# Mutating a nanobody against an archaeal CBS domain protein

The target is a CBS domain-containing protein from Archaea.

Target sequence: MTVADLMRKEVVTTSPETPVNEVATAMRDENVGSAVVVEDNIPAGLVTDRDITVRVAADQLDPAAMPAENIMTEDPVTVDVDTGVFELCSRMCEEGVRRMPVVDDGELAGIITLDDLTVLLTGELRNLAGVIEAESPPY

Starting nanobody, numbered sequentially rather than by an antibody scheme: QVQLVESGGGLVQPGRSLRLSCAASGYTISGRNSAWYRQAPGKQRELVASIYRETNIYYADSVKGRFTISRDNGKNTVYLQMNSLKPEDTAVYYCNVNSRQYWGQGTQVTVSS

Computed backbone of the complex, before any changes:
Amino acid sequence: MTVADLMRKEVVTTSPETPVNEVATAMRDENVGSAVVVEDNIPAGLVTDRDITVRVAADQLDPAAMPAENIMTEDPVTVDVDTGVFELCSRMCEEGVRRMPVVDDGELAGIITLDDLTVLLTGELRNLAGVIEAESPPY
Amino acid sequence: QVQLVESGGGLVQPGRSLRLSCAASGYTISGRNSAWYRQAPGKQRELVASIYRETNIYYADSVKGRFTISRDNGKNTVYLQMNSLKPEDTAVYYCNVNSRQYWGQGTQVTVSS
């Protein structure tokens, strides 16, 4: 099982020059917590709802008067589509990130999140527990 | 330790020019976002200009055509050339690098006849 099997292929993307209010609107309309800033389909940055809260709203800045490149996390940690799931978990832990753009030969192919990964792994654990319950005597 | 030192502010008459400098140490500005913000008395801080890579340059509408952001990667320094200054440009100007994580102390620009 690799990142390619787990990733969201439909990624909200934006360009570096896009105003932050338009980025926020895209995130709201697609019901996602982040957008990947791309240059020619290569990840250049990541904008999260926390970034907008902390870097724009908290400083009382006008999101219509600033581009995504001004608030994005530059050079985001990425992962290759061929990466195994155990390595992915280790990478998220080591890098301290909750999401990573997924790349194929450096170009954006998807996004993987801690939430999606946690839901998947919890589902697999539930399946294994179901086998134990069905095969195990009551005592 | 990251340090940003702004300089070049002062008192000038309307229509004149100033050049602000922001020297960075402990952080390499090349290839990353660098920006100038300003805050006038009683107003919210606003983005004036930013530069990302060598090709993505933003200016606030109020300064387009009058201000030019640039940088010298060899000197690790960001500049703001401010021409045709107006009284409404009076503010404390702040340098910012790394998408708002590092700020300078600010330099006062006063445009008054």

Every structure and outcome here is a computational prediction, not a laboratory measurement.

## Trial 1

Problem: My budget only covers variants predicted to improve binding. Does Ser99Phe qualify?

Solution: It doesn't; predicted binding falls sharply, so the starting design remains the template, the best design so far. The binder's Ser99, in the CDR3 loop, rests against target Ile71 and hydrogen-bonds to Glu74 and the Met72 backbone. Phenylalanine replaces its hydroxyl with a ring that is probably too bulky here, and no reliable complex is predicted.

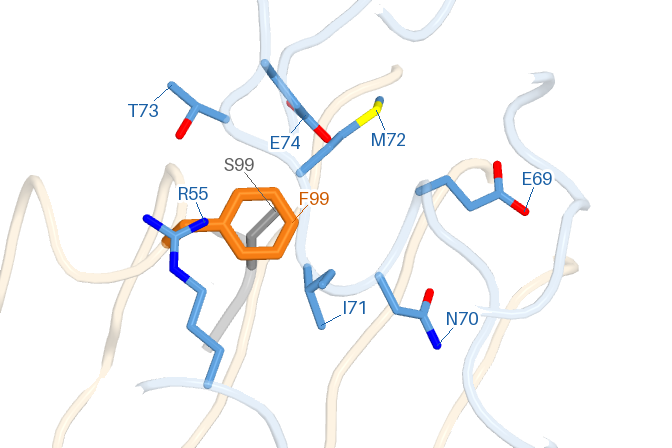
Ser99Phe near target Ile71, Met72 and Glu74, with the old side chain gray, the new one orange and target residues blue. Throughout, dashed lines are the polar contacts of just the one model drawn; the description keeps to bonds found in a majority of the models.

## Trial 2

Problem: True or false: with Tyr52Ile, the nanobody is predicted to bind less well than the template.

Solution: True, far less well. In CDR2, the binder's Tyr52 lies against target Pro16, Glu69 and Met72. Isoleucine is hydrophobic but shorter and branched, so it probably cannot cover the same surface. The variant finds no dependable placement.

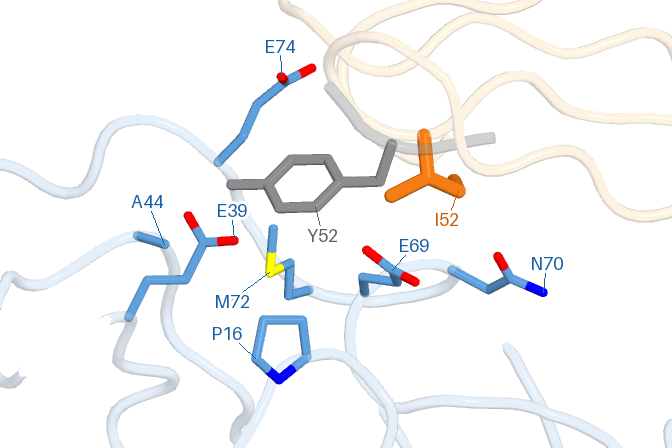
Tyr52Ile near target Pro16, Glu69 and Met72.

## Trial 3

Problem: Would Ser99Leu make the binder better?

Solution: Probably not; it looks much worse in the prediction. Leucine's side chain cannot reproduce serine's hydrogen bonds to target Met72 and Glu74, and the complex becomes uncertain. As with phenylalanine, a nonpolar group seems ill-suited to this small, polar site.

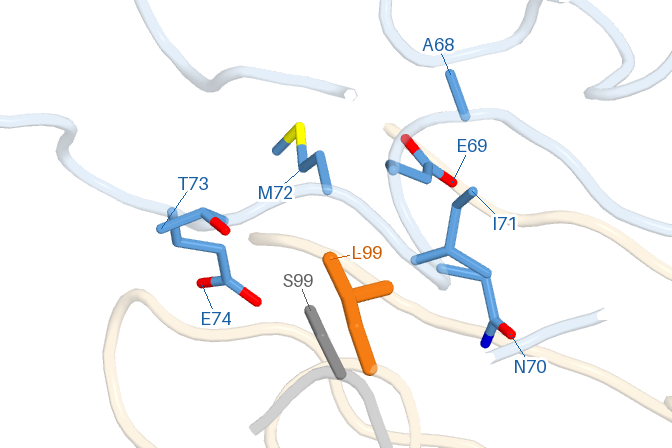
Ser99Leu overlaid on the template's pose, near target Ile71, Met72 and Glu74.

## Trial 4

Problem: What's the binding verdict on Ser50Thr?

Solution: Unfavorable: weaker predicted binding. The binder's Ser50, in CDR2, only grazes target Pro67, Glu69 and Asn70. Threonine presses against Pro67, but the binder's framework Arg45 loses contact with target Leu61. The added methyl group may nudge the nanobody out of its fit.

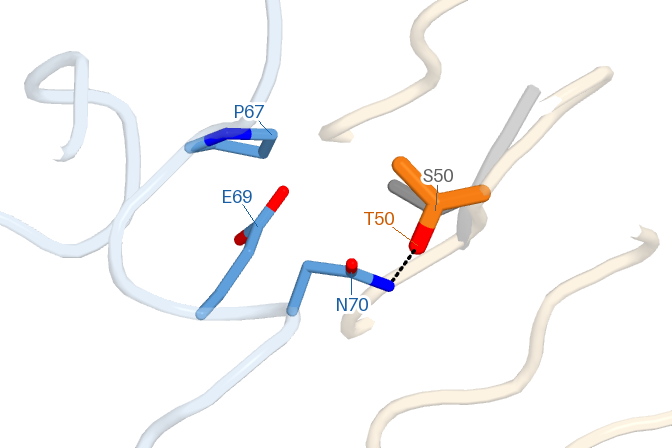
Ser50Thr beside target Pro67, Glu69 and Asn70.

## Trial 5

Problem: If I introduce Arg32Lys, what happens to binding?

Solution: Predicted binding stays about level, and the template is unchanged. In CDR1, lysine keeps arginine's contact with target Glu74 and adds a salt bridge to Asp75. Target Asn70 gains contacts with binder Asn33 and Ser50 but loses its hydrogen bond to Tyr37, while binder Gln44 bonds to the target's Gln60 backbone. Extra contacts evidently need not add up to a gain.

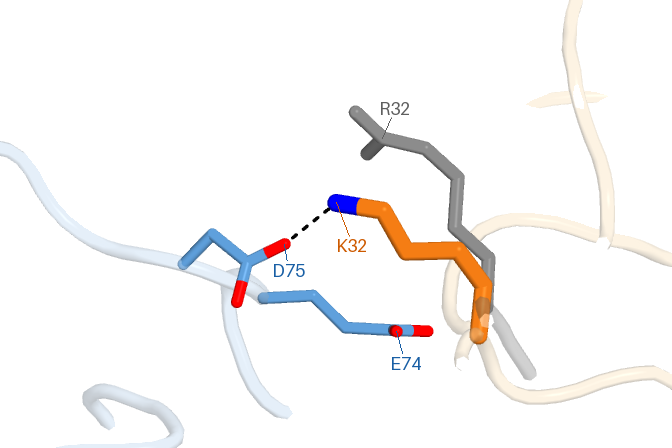
Arg32Lys beside target Glu74 and Asp75.

## Trial 6

Problem: Does Arg32Ile improve recognition of the target?

Solution: No, predicted recognition worsens greatly. The binder's Arg32 leans on target Glu74, whereas isoleucine yields no trustworthy complex. Since lysine is tolerated, this acidic patch seems to prefer a long, positive side chain.

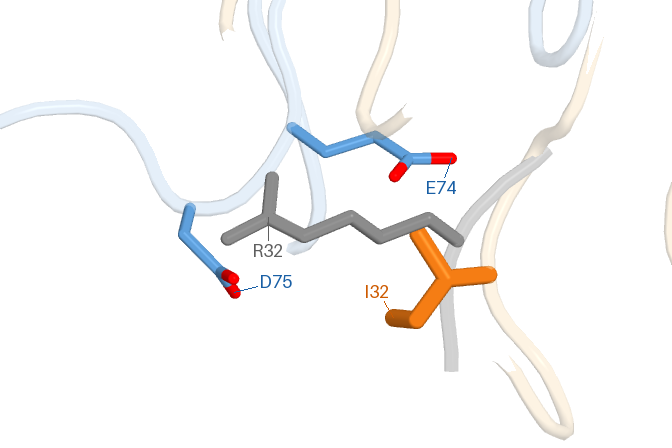
Arg32Ile beside target Glu74 and Asp75.

## Trial 7

Problem: I can only afford variants predicted to bind better. Does Asn33Gln with Tyr58Phe and Ser99Asp qualify?

Solution: It doesn't; predicted binding drops steeply, with no reliable placement. In the template, CDR1's Asn33 hydrogen-bonds to target Glu69, Asn70 and Glu74, while CDR2's Tyr58 bonds to the target's Ala65 backbone and touches Pro67. Glutamine adds length, phenylalanine removes a hydroxyl, and aspartate puts negative charge near target Glu74. Any of these could contribute.

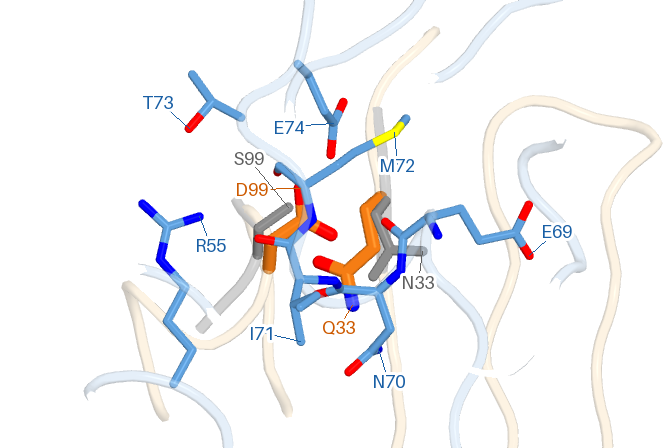
Ser99Asp and Asn33Gln overlaid on the template's pose, near target Glu69, Asn70 and Glu74.

## Trial 8

Problem: True or false: with Arg32Lys, Asn33Gln and Tyr58Phe, predicted binding falls short of the template's.

Solution: True, by a wide margin, and no convincing complex emerges. Arg32Lys is neutral alone, so suspicion falls on the two mutations shared with trial 7, which may disturb hydrogen bonds to target Ala65, Glu69 and Asn70. Their effects cannot be separated here.

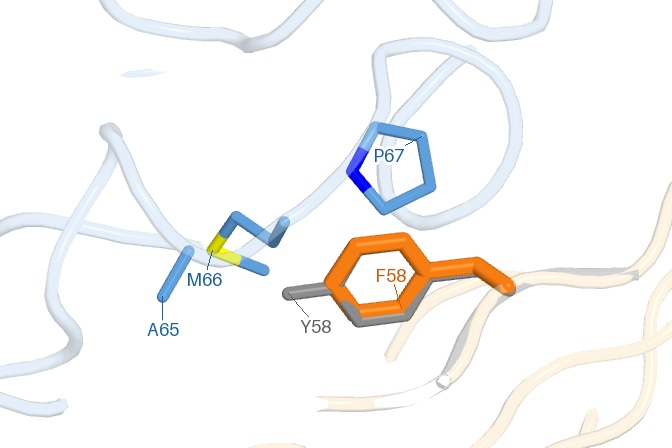
Tyr58Phe overlaid on the template's pose, near target Ala65, Met66 and Pro67.

## Trial 9

Problem: Would Arg100Gln make the binder better?

Solution: Probably, yes; predicted binding improves, and this variant becomes the template. In CDR3, Arg100 touches target Arg55, Asp59 and Leu61, forming a salt bridge with Asp59. Glutamine keeps only the packing against Arg55 and the hydrogen bond to its backbone. Binder Gln44 and Ser99 gain bonds to the backbones of target Gln60 and Glu69, respectively. Removing a positive charge beside Arg55 may outweigh the lost salt bridge.

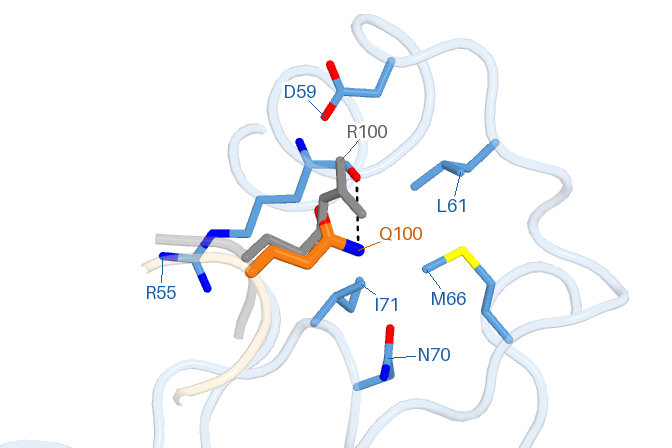
Arg100Gln near target Arg55, Asp59 and Leu61.

## Trial 10

Problem: What's the binding verdict on Ala35Thr, Ser50Arg and Asn56Asp together?

Solution: Unfavorable: much weaker predicted binding, without a dependable complex. Binder Ala35, in CDR1, and Ser50 both brush target Asn70, so larger residues may crowd it. CDR2's Asn56 hydrogen-bonds to target Glu17, which aspartate could repel. No single mutation can be blamed from this trial.

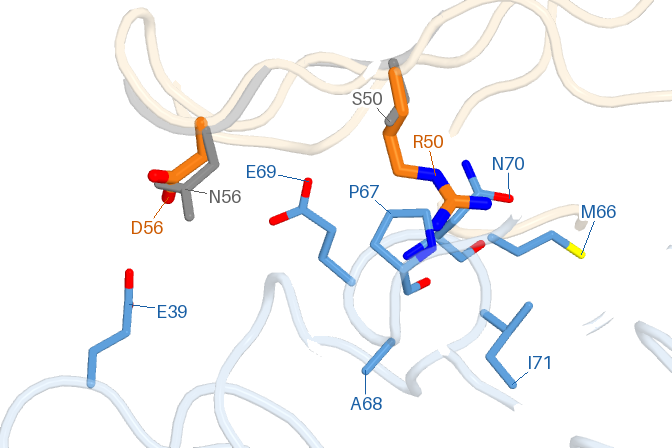
Ser50Arg and Asn56Asp overlaid on the template's pose, near target Glu39, Pro67, Glu69 and Asn70.

## Trial 11

Problem: Suppose I introduce Tyr52Asn. What happens to binding?

Solution: Predicted binding decreases sharply. A small amide replaces the ring that covers target Pro16, Glu69 and Met72, and the nanobody's position becomes uncertain. With both a polar and a hydrophobic replacement failing, tyrosine's broad ring is probably what matters.

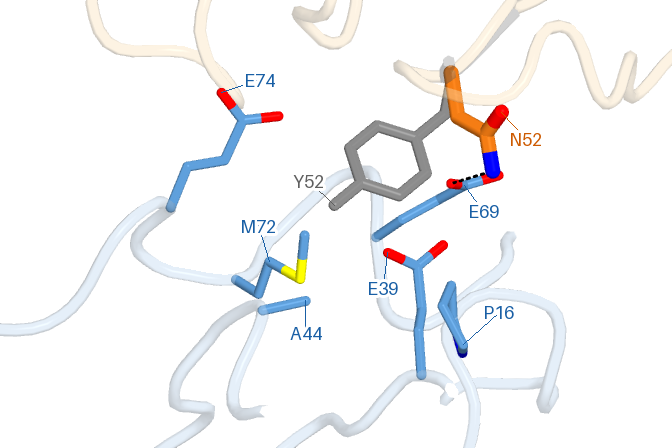
Tyr52Asn near target Pro16, Glu69 and Met72.

## Trial 12

Problem: Does Asn33Leu improve recognition of the target?

Solution: Yes, predicted recognition improves, and Leu33 joins Gln100 in the template. Leucine trades asparagine's hydrogen bond to target Asn70 for packing against Glu69 and Asn70, while its backbone still bonds to Glu74. Binder Asn56 gains a hydrogen bond to target Glu69, though Arg32's packing and Ser99's bond with target Glu74 disappear. Nonpolar packing seems worth more here than the amide.

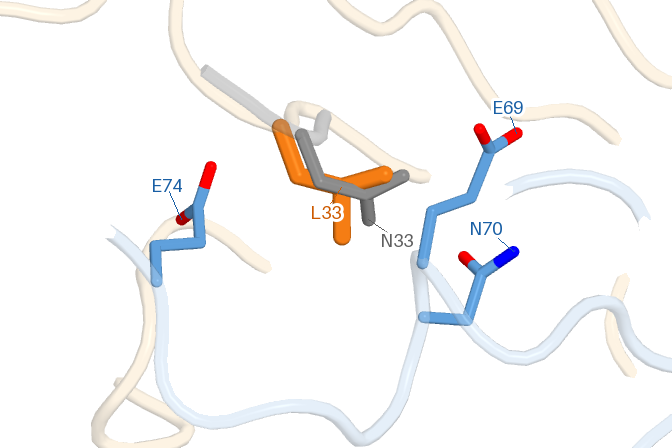
Asn33Leu beside target Glu69, Asn70 and Glu74.

## Trial 13

Problem: My budget is reserved for predicted gains in binding. Does Asn98Gly qualify?

Solution: It doesn't; computed binding goes far down, with no credible placement. CDR3's Asn98 only skims target Glu74, so the contacts don't explain the loss. Glycine may make the loop too flexible.

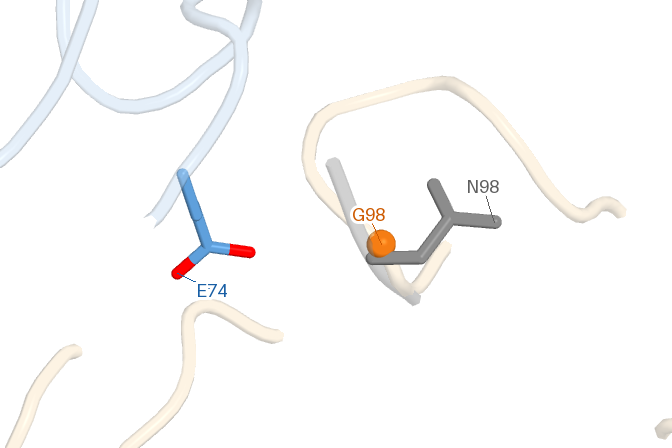
Asn98Gly overlaid on the template's pose, near target Glu74.

## Trial 14

Problem: True or false: with Gly31Ser, the nanobody is expected to bind less well than the template.

Solution: True, much less well, and the modelled complex is unreliable. CDR1's Gly31 has no consistent target contact to account for this. Glycine permits backbone angles that other residues resist, and the loop may need them.

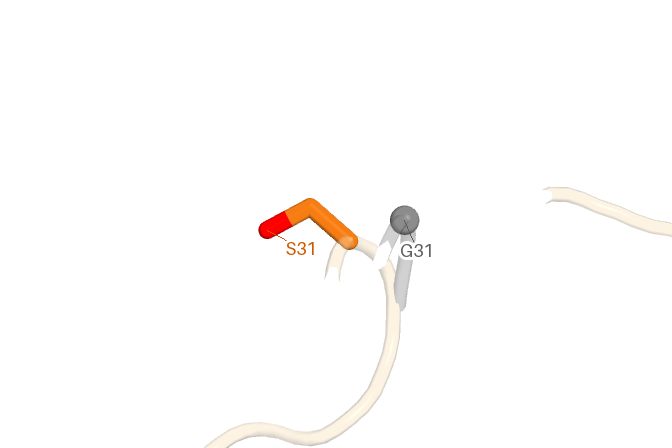
Gly31Ser overlaid on the template's pose, with no target residue close enough to draw.

## Trial 15

Problem: Would Gln101Asp make the binder better?

Solution: Probably not; the prediction looks far worse. CDR3's Gln101 makes no lasting contact with the target, and the aspartate variant cannot be placed with confidence. The contacts leave this result unexplained.

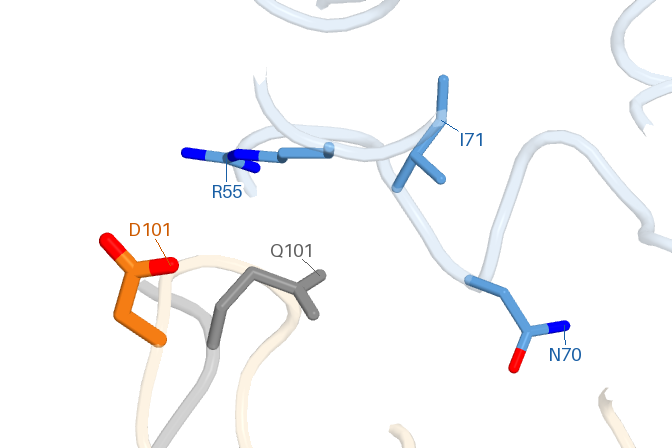
Gln101Asp overlaid on the template's pose, near target Arg55, Asn70 and Ile71.

## Trial 16

Problem: What's the binding verdict on Tyr58Phe, Asn98Gly and Gln101Asp together?

Solution: Favorable: stronger predicted binding, and all three enter the template. Binder Phe58 loses tyrosine's hydrogen bond to target Ala65 but lies against both Ala65 and Pro67. Gly98 still only skims target Glu74, while Asp101 forms a new salt bridge with target Arg55. Binder Ser99 regains its hydrogen bond to target Glu74, and Gln100 gains one to the target's Asn70 backbone.

Asn98Gly and Gln101Asp each fail alone, so the mutations appear to depend on one another. Glycine may let CDR3 bend so that aspartate reaches Arg55, but Tyr58Phe is never tested alone, and none can take sole credit.

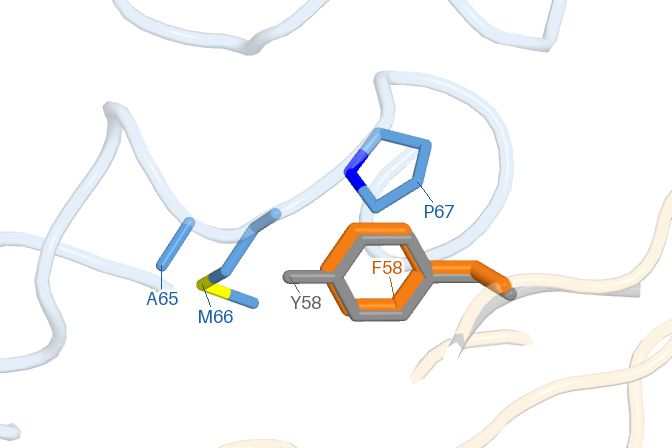
Tyr58Phe beside target Ala65, Met66 and Pro67.

## Trial 17

Problem: If I introduce Ser50Arg, what happens to binding?

Solution: Predicted binding decreases steeply, and the template stands. The binder's Ser50 now hydrogen-bonds to target Asn70, whereas arginine leaves no reliable complex. Since even threonine does harm in trial 4, space here is probably tight.

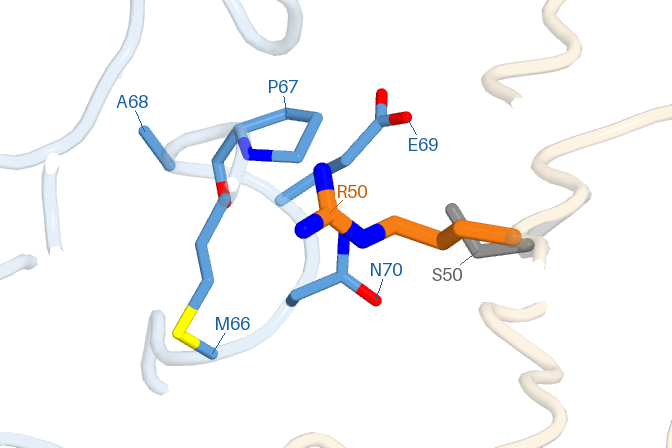
Ser50Arg overlaid on the template's pose, near target Pro67, Glu69 and Asn70.

## What this target wants from a binder

The best design, from trial 16, carries Asn33Leu, Tyr58Phe, Asn98Gly, Arg100Gln and Gln101Asp. It is predicted to bind far better than the starting nanobody, with a confidently modelled interface.

Final sequence: QVQLVESGGGLVQPGRSLRLSCAASGYTISGRLSAWYRQAPGKQRELVASIYRETNIFYADSVKGRFTISRDNGKNTVYLQMNSLKPEDTAVYYCNVGSQDYWGQGTQVTVSS

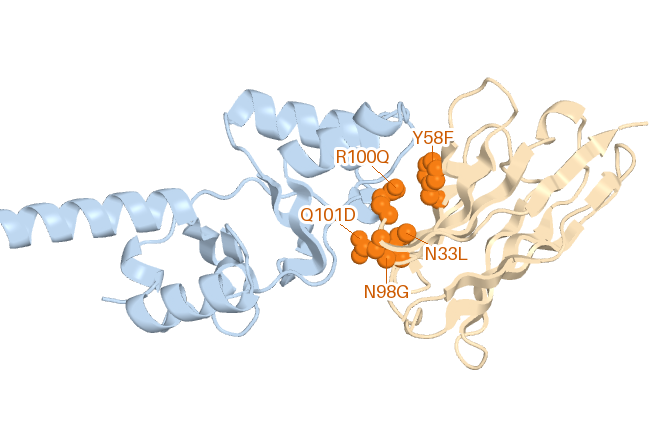
The final complex, with the target pale blue, the binder pale orange and side chains that differ from the start as orange spheres.

The predictions favor a binder that combines packing with small hydrogen-bonding groups along the target's stretch from Ala65 to Glu74. The packing comes from an aromatic Tyr52 over target Pro16, Glu69 and Met72, a nonpolar Leu33 against Glu69 and Asn70, and a ring at binder position 58 on Ala65 and Pro67. Serine suits binder positions 50 and 99, bonding to target Asn70 and Glu74, respectively.

Beside target Arg55, they favor a neutral Gln100, plus an acidic Asp101 when Gly98 and Phe58 accompany it. Binder Arg53 pairs with target Glu39, and binder Asn56 bonds to Glu17 and Glu69. The framework contributes too, with Tyr37 and Leu47 covering target Leu61 and Met66, and Gln44 bonding to target Gln60.

The predictions argue against enlarging binder Ser50 or Ser99, removing the ring at 52, putting isoleucine at 32 or serine at 31, and introducing Gly98 or Asp101 alone.